Designing a minibinder against a DUF3168 protein

The starting design is a helical minibinder of 70 residues that rests its first and fourth helices on the target, a DUF3168 domain-containing protein from Gammaproteobacteria. All structures and binding effects here come from computation, not measurement.

Target sequence: MPPLFAICAANAGVTALLGDGPTRLYPFGDAPENVAKPYAVFQVLNGVPENYLDDPPDVDAWNIQIDIYATTGNSAEAVQKALRRALEGVCHITRLGRTGTEPSTQLKTTSLDISWYHPT

Starting binder: DWLRRLMMRFVDALFGGRGEELKEEIRRLIERGDYVEALRRASDYIEKHGASAKALQYYYYFSDVLEQRQ

Folding the sequences together gives this model.
């Protein structure tokens, strides 16, 4: 598992948008109910055909999806850009999601996927 | 507060229904806000007994969060 929170929390571009007390980056399903916007959530996607929770993946790579929630589309896109800039030097950005609207909350959303490759 | 509640979910993921004495010690540390010692005690348990991938993800996440907060 890459040190995703530590990298983001050390980056001034990210903390300017997601805060530093603590940075509003949470595990999927675990964001506070009244969290300030914008915020982001992450989840590990490591897709093996079977779920091998106690086994390492077949390759030294971690696939992580980061979802961003904001009050405006511009805020969501600013967070995506900041996260991309913070992470592109240490992992591969494999997908940049498009901006949308979450129907239940009306928040603006976007996402990115990363692939963290653990070098030998 | 949300951090305390989320750390309690971590403790439940780590122990399940096992380790009643240590689990309660860690819960008491979390309730009084001694998160650093709670994680240290959890780390000792993990080194001896292992943990699920989800419990490990929580552990590393909280370690980083507390580092920023300090």
């Amino acid at each position: 598992m890459p040190p995703l929170f530590a990298i983001c929390a050390a980056n001034a571009g990210v903390t300017a948008l997601l805060g530093d007390g603590p940075t509003r980056l949470y595990p999927f399903g675990d964001a506070p109910e009244n969290v300030a916007k914008p915020y982001a959530v992450f989840q590990v996607l490591n897709g093996v055909p079977e779920n091998y929770l106690d086994d390492p993946p077949d390759v030294d790579a971690w696939n992580i999806q980061i979802d961003i929630y904001a009050t405006t589309g511009n805020s969501a896109e600013a967070v995506q850009k900041a996260l991309r800039r913070a992470l592109e030097g240490v992992c591969h950005i494999t997908r940049l999601g498009r901006t949308g609207t979450e129907p239940s909350t009306q928040l603006k959303t976007t996402s990115l996927d990363i692939s963290w490759y653990h070098p030998t | 507060d949300w951090l305390r509640r989320l750390m309690m979910r971590f403790v439940d993921a780590l122990f399940g229904g096992r380790g009643e004495e240590l689990k309660e010690e860690i819960r008491r540390l979390i309730e009084r806000g001694d998160y650093v010692e709670a994680l240290r005690r959890a780390s000792d348990y993990i080194e001896k007994h292992g943990a699920s991938a989800k419990a490990l993800q929580y552990y590393y996440y909280f370690s980083d969060v507390l580092e920023q907060r300090q």

On helix 1, binder Trp2 lies against target Tyr26 and Pro32, while binder Leu6 touches target Asp30 and binder Arg9 forms a salt bridge with it. On helix 4, binder Tyr58 hydrogen-bonds to that same aspartate, and binder Tyr61, Asp64, Val65 and Gln68 gather around target Phe5. Every change below is made in the binder.

Q: What follows from changing Trp2 to Tyr and Val65 to Leu?

A: Predicted binding is weaker than for the start. Trp2 originally covers target Tyr26 and Pro32, and Val65 meets target Phe5 and Pro22. The variant cannot be placed reliably, so its contacts offer no explanation.

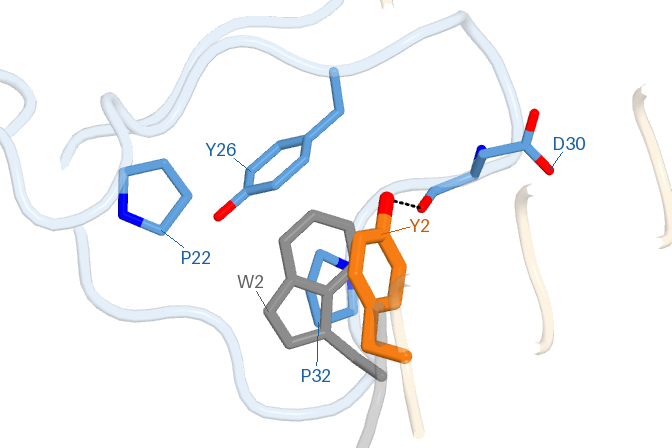
Trp2 to Tyr is shown with target Tyr26, Asp30 and Pro32, the old side chain in gray, the new in orange and the target's residues in blue. Only one of the repeated predictions is pictured each time, with dashes for its possible hydrogen bonds; only those that persist from model to model count as bonds in the text.

Q: What about Ala51 to Arg with Tyr61 to Val?

A: Predicted affinity is far lower, and no dependable pose emerges. Ala51 sits in a loop without lasting target contact, whereas Tyr61 nestles among target Phe5, Leu25, Tyr26, Pro27 and Phe42. Valine is probably too small for that hydrophobic patch, though the arginine may also contribute.

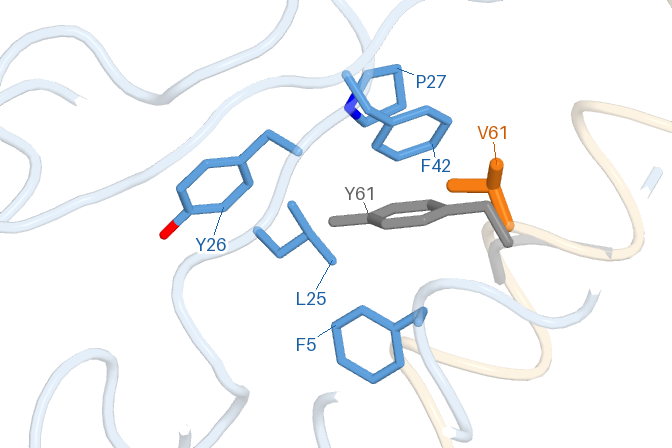
Tyr61 to Val is overlaid on the earlier pose, among target Phe5, Leu25, Tyr26, Pro27 and Phe42.

Q: Suppose we change Asp64 to Met and Gln68 to Glu?

A: This step is predicted to impair binding severely, and the pose is uncertain. In the start, Asp64 touches target Phe5 and Ala6, and Gln68 hydrogen-bonds to target Thr23. Glutamate lacks the amide's hydrogen-bond donor, which may account for some of the loss.

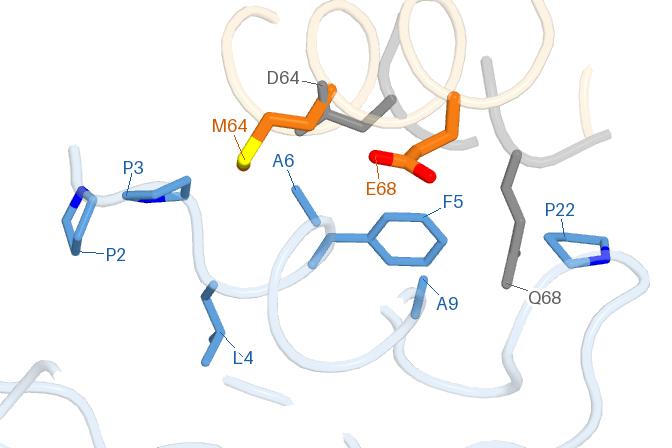
Gln68 to Glu and Asp64 to Met appear near target Phe5, Ala6, Ala9 and Pro22.

Q: How do Ala53 to Met and Gln57 to Met fare?

A: Predicted affinity increases, and this becomes the running best. Ala53 has no stable contact, but Met53 reaches target Asn46 and Trp62. Gln57 only grazes target Val44, while Met57 lies against target Met1, Pro27, Phe42 and Val44. Flexible, nonpolar chains plausibly extend helix 4's hold across this largely hydrophobic surface.

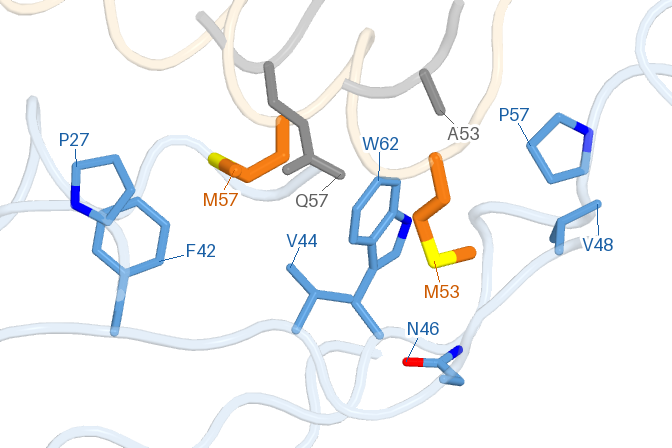
Gln57 to Met and Ala53 to Met are drawn with target Pro27, Phe42, Val44, Asn46 and Trp62.

Q: And Arg9 to Asn with Met57 to Ile?

A: Predicted binding is about the same, so neither change is kept. Asn9 gives up the salt bridge to target Asp30, and Ile57 loses target Pro27 while retaining methionine's other partners. The bridge seems dispensable here.

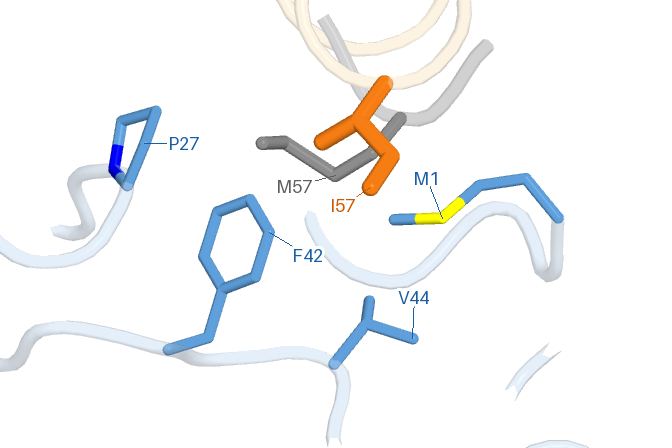
Met57 to Ile is shown beside target Met1, Pro27, Phe42 and Val44.

Q: What do Tyr60 to Phe and Tyr61 to Phe do?

A: The design is less likely to bind, by the model. Phe60 still touches target Met1, but Phe61 loses both the packing against target Leu25 and the hydrogen bond to its backbone. That suggests a role for Tyr61's hydroxyl, although this step removes both hydroxyls.

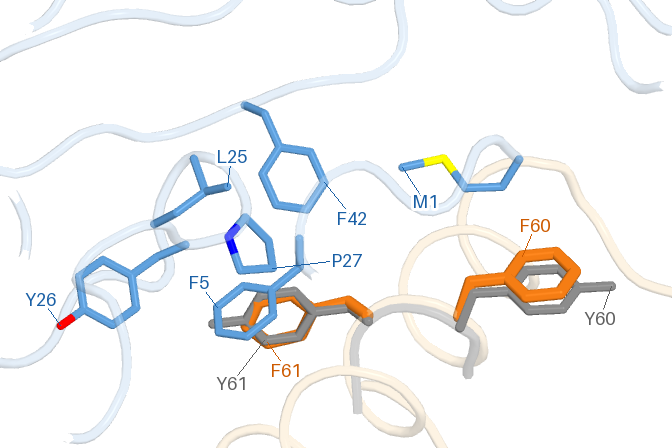
Tyr61 to Phe and Tyr60 to Phe appear with target Met1, Phe5, Leu25 and Phe42.

Q: What comes of Asp64 to Glu and Val65 to Phe?

A: Predicted binding is much stronger, and both changes join the running best. One carbon longer than aspartate, Glu64 adds contact with target Pro3 and hydrogen-bonds to the backbone of target Phe5 and Ala6. These lie at the start of a helix, where free backbone NH groups suit a carboxylate. Phe65 spans target Phe5 and Pro22, whereas valine in the preceding design reaches only Phe5. Either change, or both, could drive the gain.

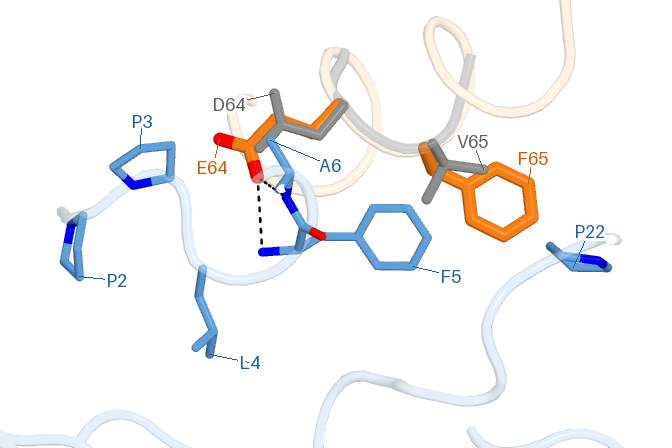
Asp64 to Glu and Val65 to Phe are drawn with target Pro3, Phe5, Ala6 and Pro22.

Q: On helix 1, what about Trp2 to His and Arg5 to Tyr?

A: Predicted affinity decreases. His2 keeps tryptophan's partners, and Tyr5 brushes target Asp30 where arginine has no lasting contact. Binder Tyr61 stops packing against target Leu25, but the contacts give no clear cause.

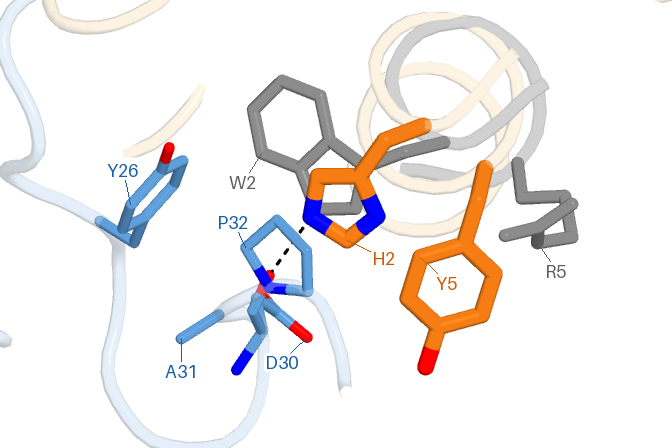
Trp2 to His and Arg5 to Tyr appear near target Tyr26, Asp30 and Pro32.

Q: Suppose we change Met53 to Ala and Gln68 to Leu?

A: The pair is predicted to impair binding greatly. Ala53 keeps target Trp62 but falls short of Asn46. Leu68 still meets target Phe5, yet loses Ala9 and the hydrogen bonds to Thr23. Both ends of helix 4 probably hold less well.

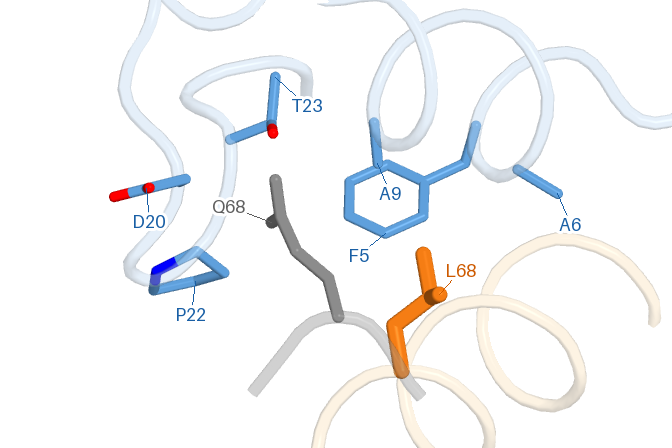
Gln68 to Leu is shown with target Phe5, Ala9 and Thr23.

Q: How does Arg9 to Pro with Tyr61 to Phe turn out?

A: Predicted affinity is much lower. The salt bridge to target Asp30 disappears, and Phe61 again lets go of target Leu25. Since the Asn9 variant tolerates losing that bridge, proline may do further harm by distorting helix 1.

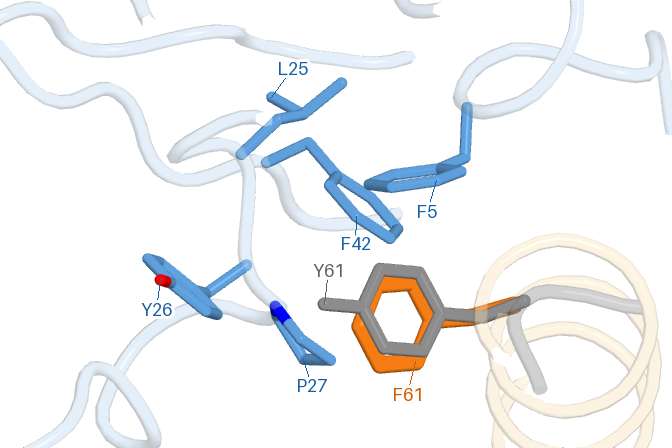
Tyr61 to Phe is drawn among target Phe5, Leu25, Tyr26, Pro27 and Phe42.

Q: What happens with Glu64 to Gly and Gln68 to Ala?

A: Predicted binding weakens. Gly64 loses the hydrogen bonds to the backbone of target Phe5 and Ala6, and Ala68 loses those to target Thr23. Neither has a polar side chain to offer, and glycine may also loosen the helix.

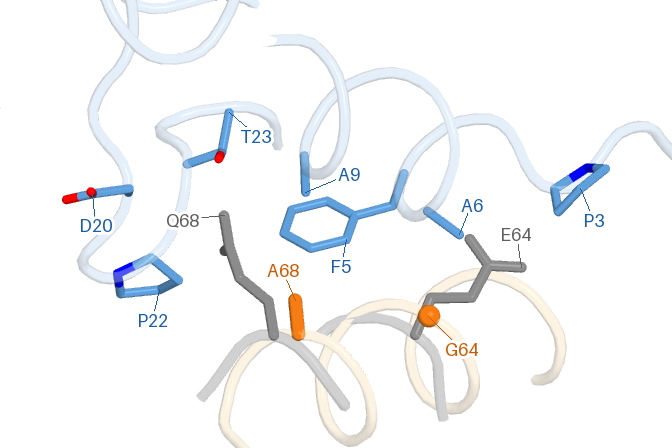
Gln68 to Ala and Glu64 to Gly appear with target Phe5, Ala6, Ala9 and Thr23.

Q: And Tyr61 to Trp with Gln68 to Met?

A: By the model, this variant is far less likely to bind. Trp61 keeps the hydrogen bond to target Leu25 but not the packing there. Met68 retains target Phe5 and Ala9 without bonding to Thr23. Binder Trp2 also loses its backbone hydrogen bond with target Asp30, and binder Met57 leaves target Pro27, perhaps because the larger ring disturbs the fit.

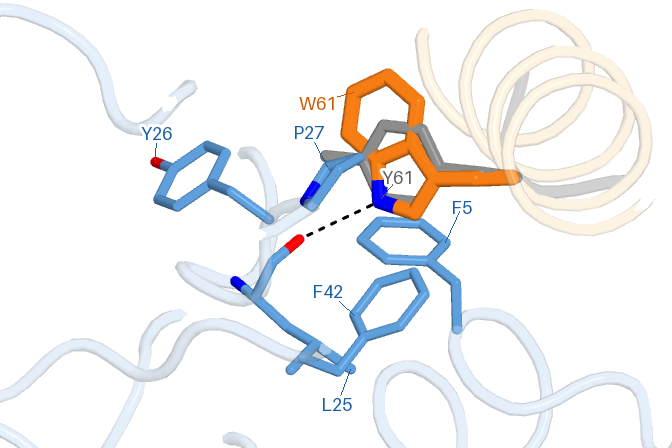
Tyr61 to Trp is shown among target Phe5, Leu25, Tyr26, Pro27 and Phe42.

Q: Where do Phe65 to Val and Gln68 to Lys lead?

A: Predicted affinity is lower. The shorter Val65 misses target Pro22, and Lys68 trades the hydrogen bonds with target Thr23 for bonding to the backbone of target Ala9. The new bond apparently does not make up the difference.

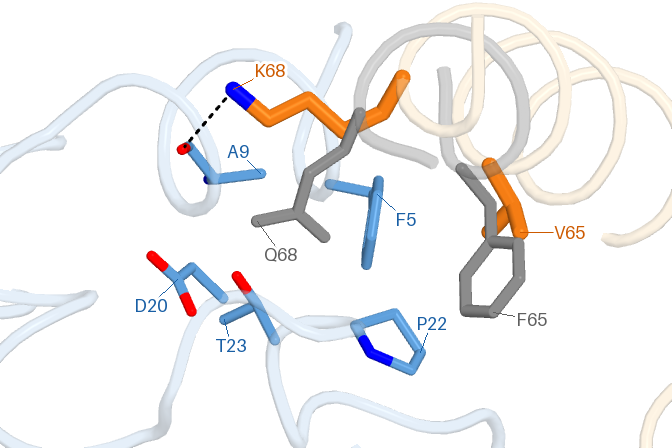
Gln68 to Lys and Phe65 to Val are drawn with target Phe5, Ala9, Pro22 and Thr23.

Q: What about Arg5 to Tyr with Phe62 to Leu?

A: This step is predicted to improve binding, and both changes enter the running best. Tyr5 gains only a glancing touch on target Asp30, position 62 on helix 4 has no stable target contact before or after, and binder Leu6 picks up target Pro27. These contacts explain little, though the helices may settle differently.

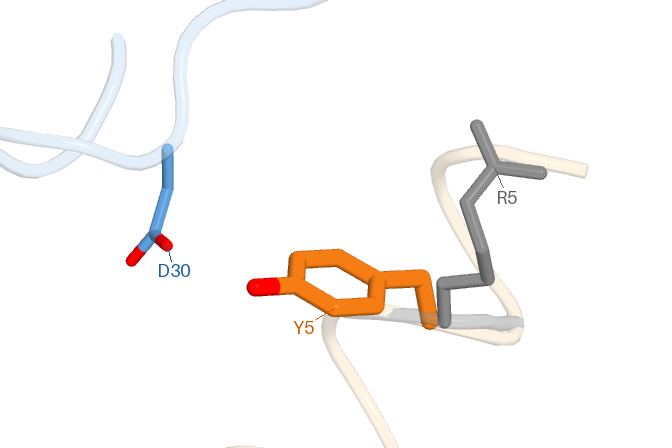
Arg5 to Tyr is shown beside target Asp30.

Q: How do Met53 to Leu and Glu64 to Val fare?

A: Predicted affinity decreases sharply. Leu53 loses target Asn46, while Val64 loses target Pro3 and the backbone hydrogen bonds. The binder shifts, breaking Arg9's salt bridge to target Asp30, and fresh contacts such as binder Leu6 with target Phe28 seem not to compensate.

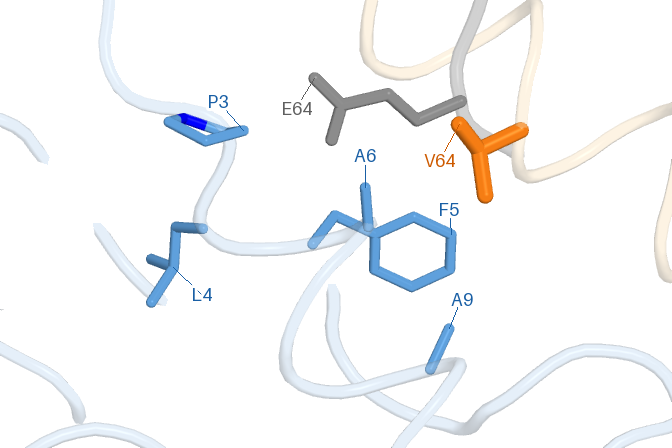
Glu64 to Val appears near target Pro3, Phe5 and Ala6.

Q: Suppose we change Tyr61 to Leu and Glu64 to Ile?

A: Predicted binding is far weaker, with no trustworthy placement of the binder. Neither new side chain can hydrogen-bond to the target backbone, as Tyr61 does at target Leu25 and Glu64 at target Phe5 and Ala6, which is a plausible cause.

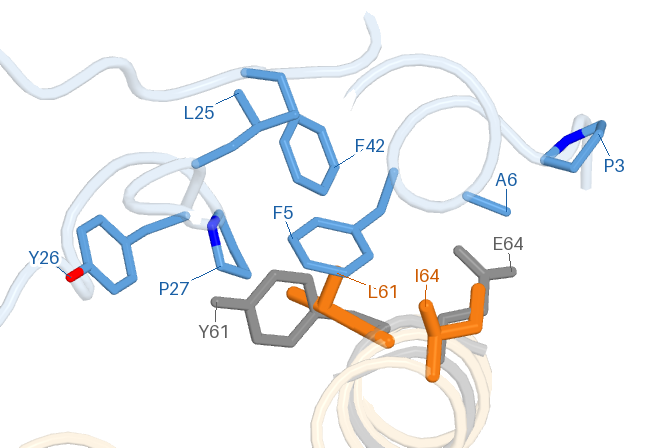
Tyr61 to Leu and Glu64 to Ile are drawn with target Phe5, Ala6, Leu25 and Phe42.

The best design overall carries Arg5 to Tyr, Ala53 to Met, Gln57 to Met, Phe62 to Leu, Asp64 to Glu and Val65 to Phe. Its interface is modelled with confidence, and its predicted binding is far stronger than the start's.

Final binder: DWLRYLMMRFVDALFGGRGEELKEEIRRLIERGDYVEALRRASDYIEKHGASMKALMYYYYLSEFLEQRQ

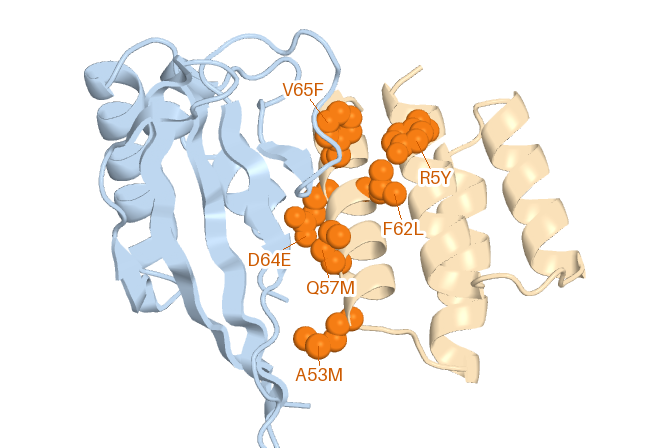
The final complex shows the target in pale blue and the binder in pale orange, with side chains that differ from the start as orange spheres.

The predictions favor a binder whose helix 4 surrounds target Phe5 with both packing and hydrogen bonds: tyrosine at 61 for target Leu25, glutamate at 64 for the start of the target helix, phenylalanine at 65 for target Pro22, and glutamine at 68 for target Thr23. They also favor long, nonpolar chains at 53 and 57 over target Trp62, Phe42 and Val44, and tryptophan at 2 against target Tyr26 and Pro32. Because the changes come in pairs, each preference is an inference. On that evidence, avoid shrinking, enlarging or removing the hydroxyl of Tyr61, putting nonpolar residues at 64, replacing Gln68, or introducing proline or glycine into the contacting helices.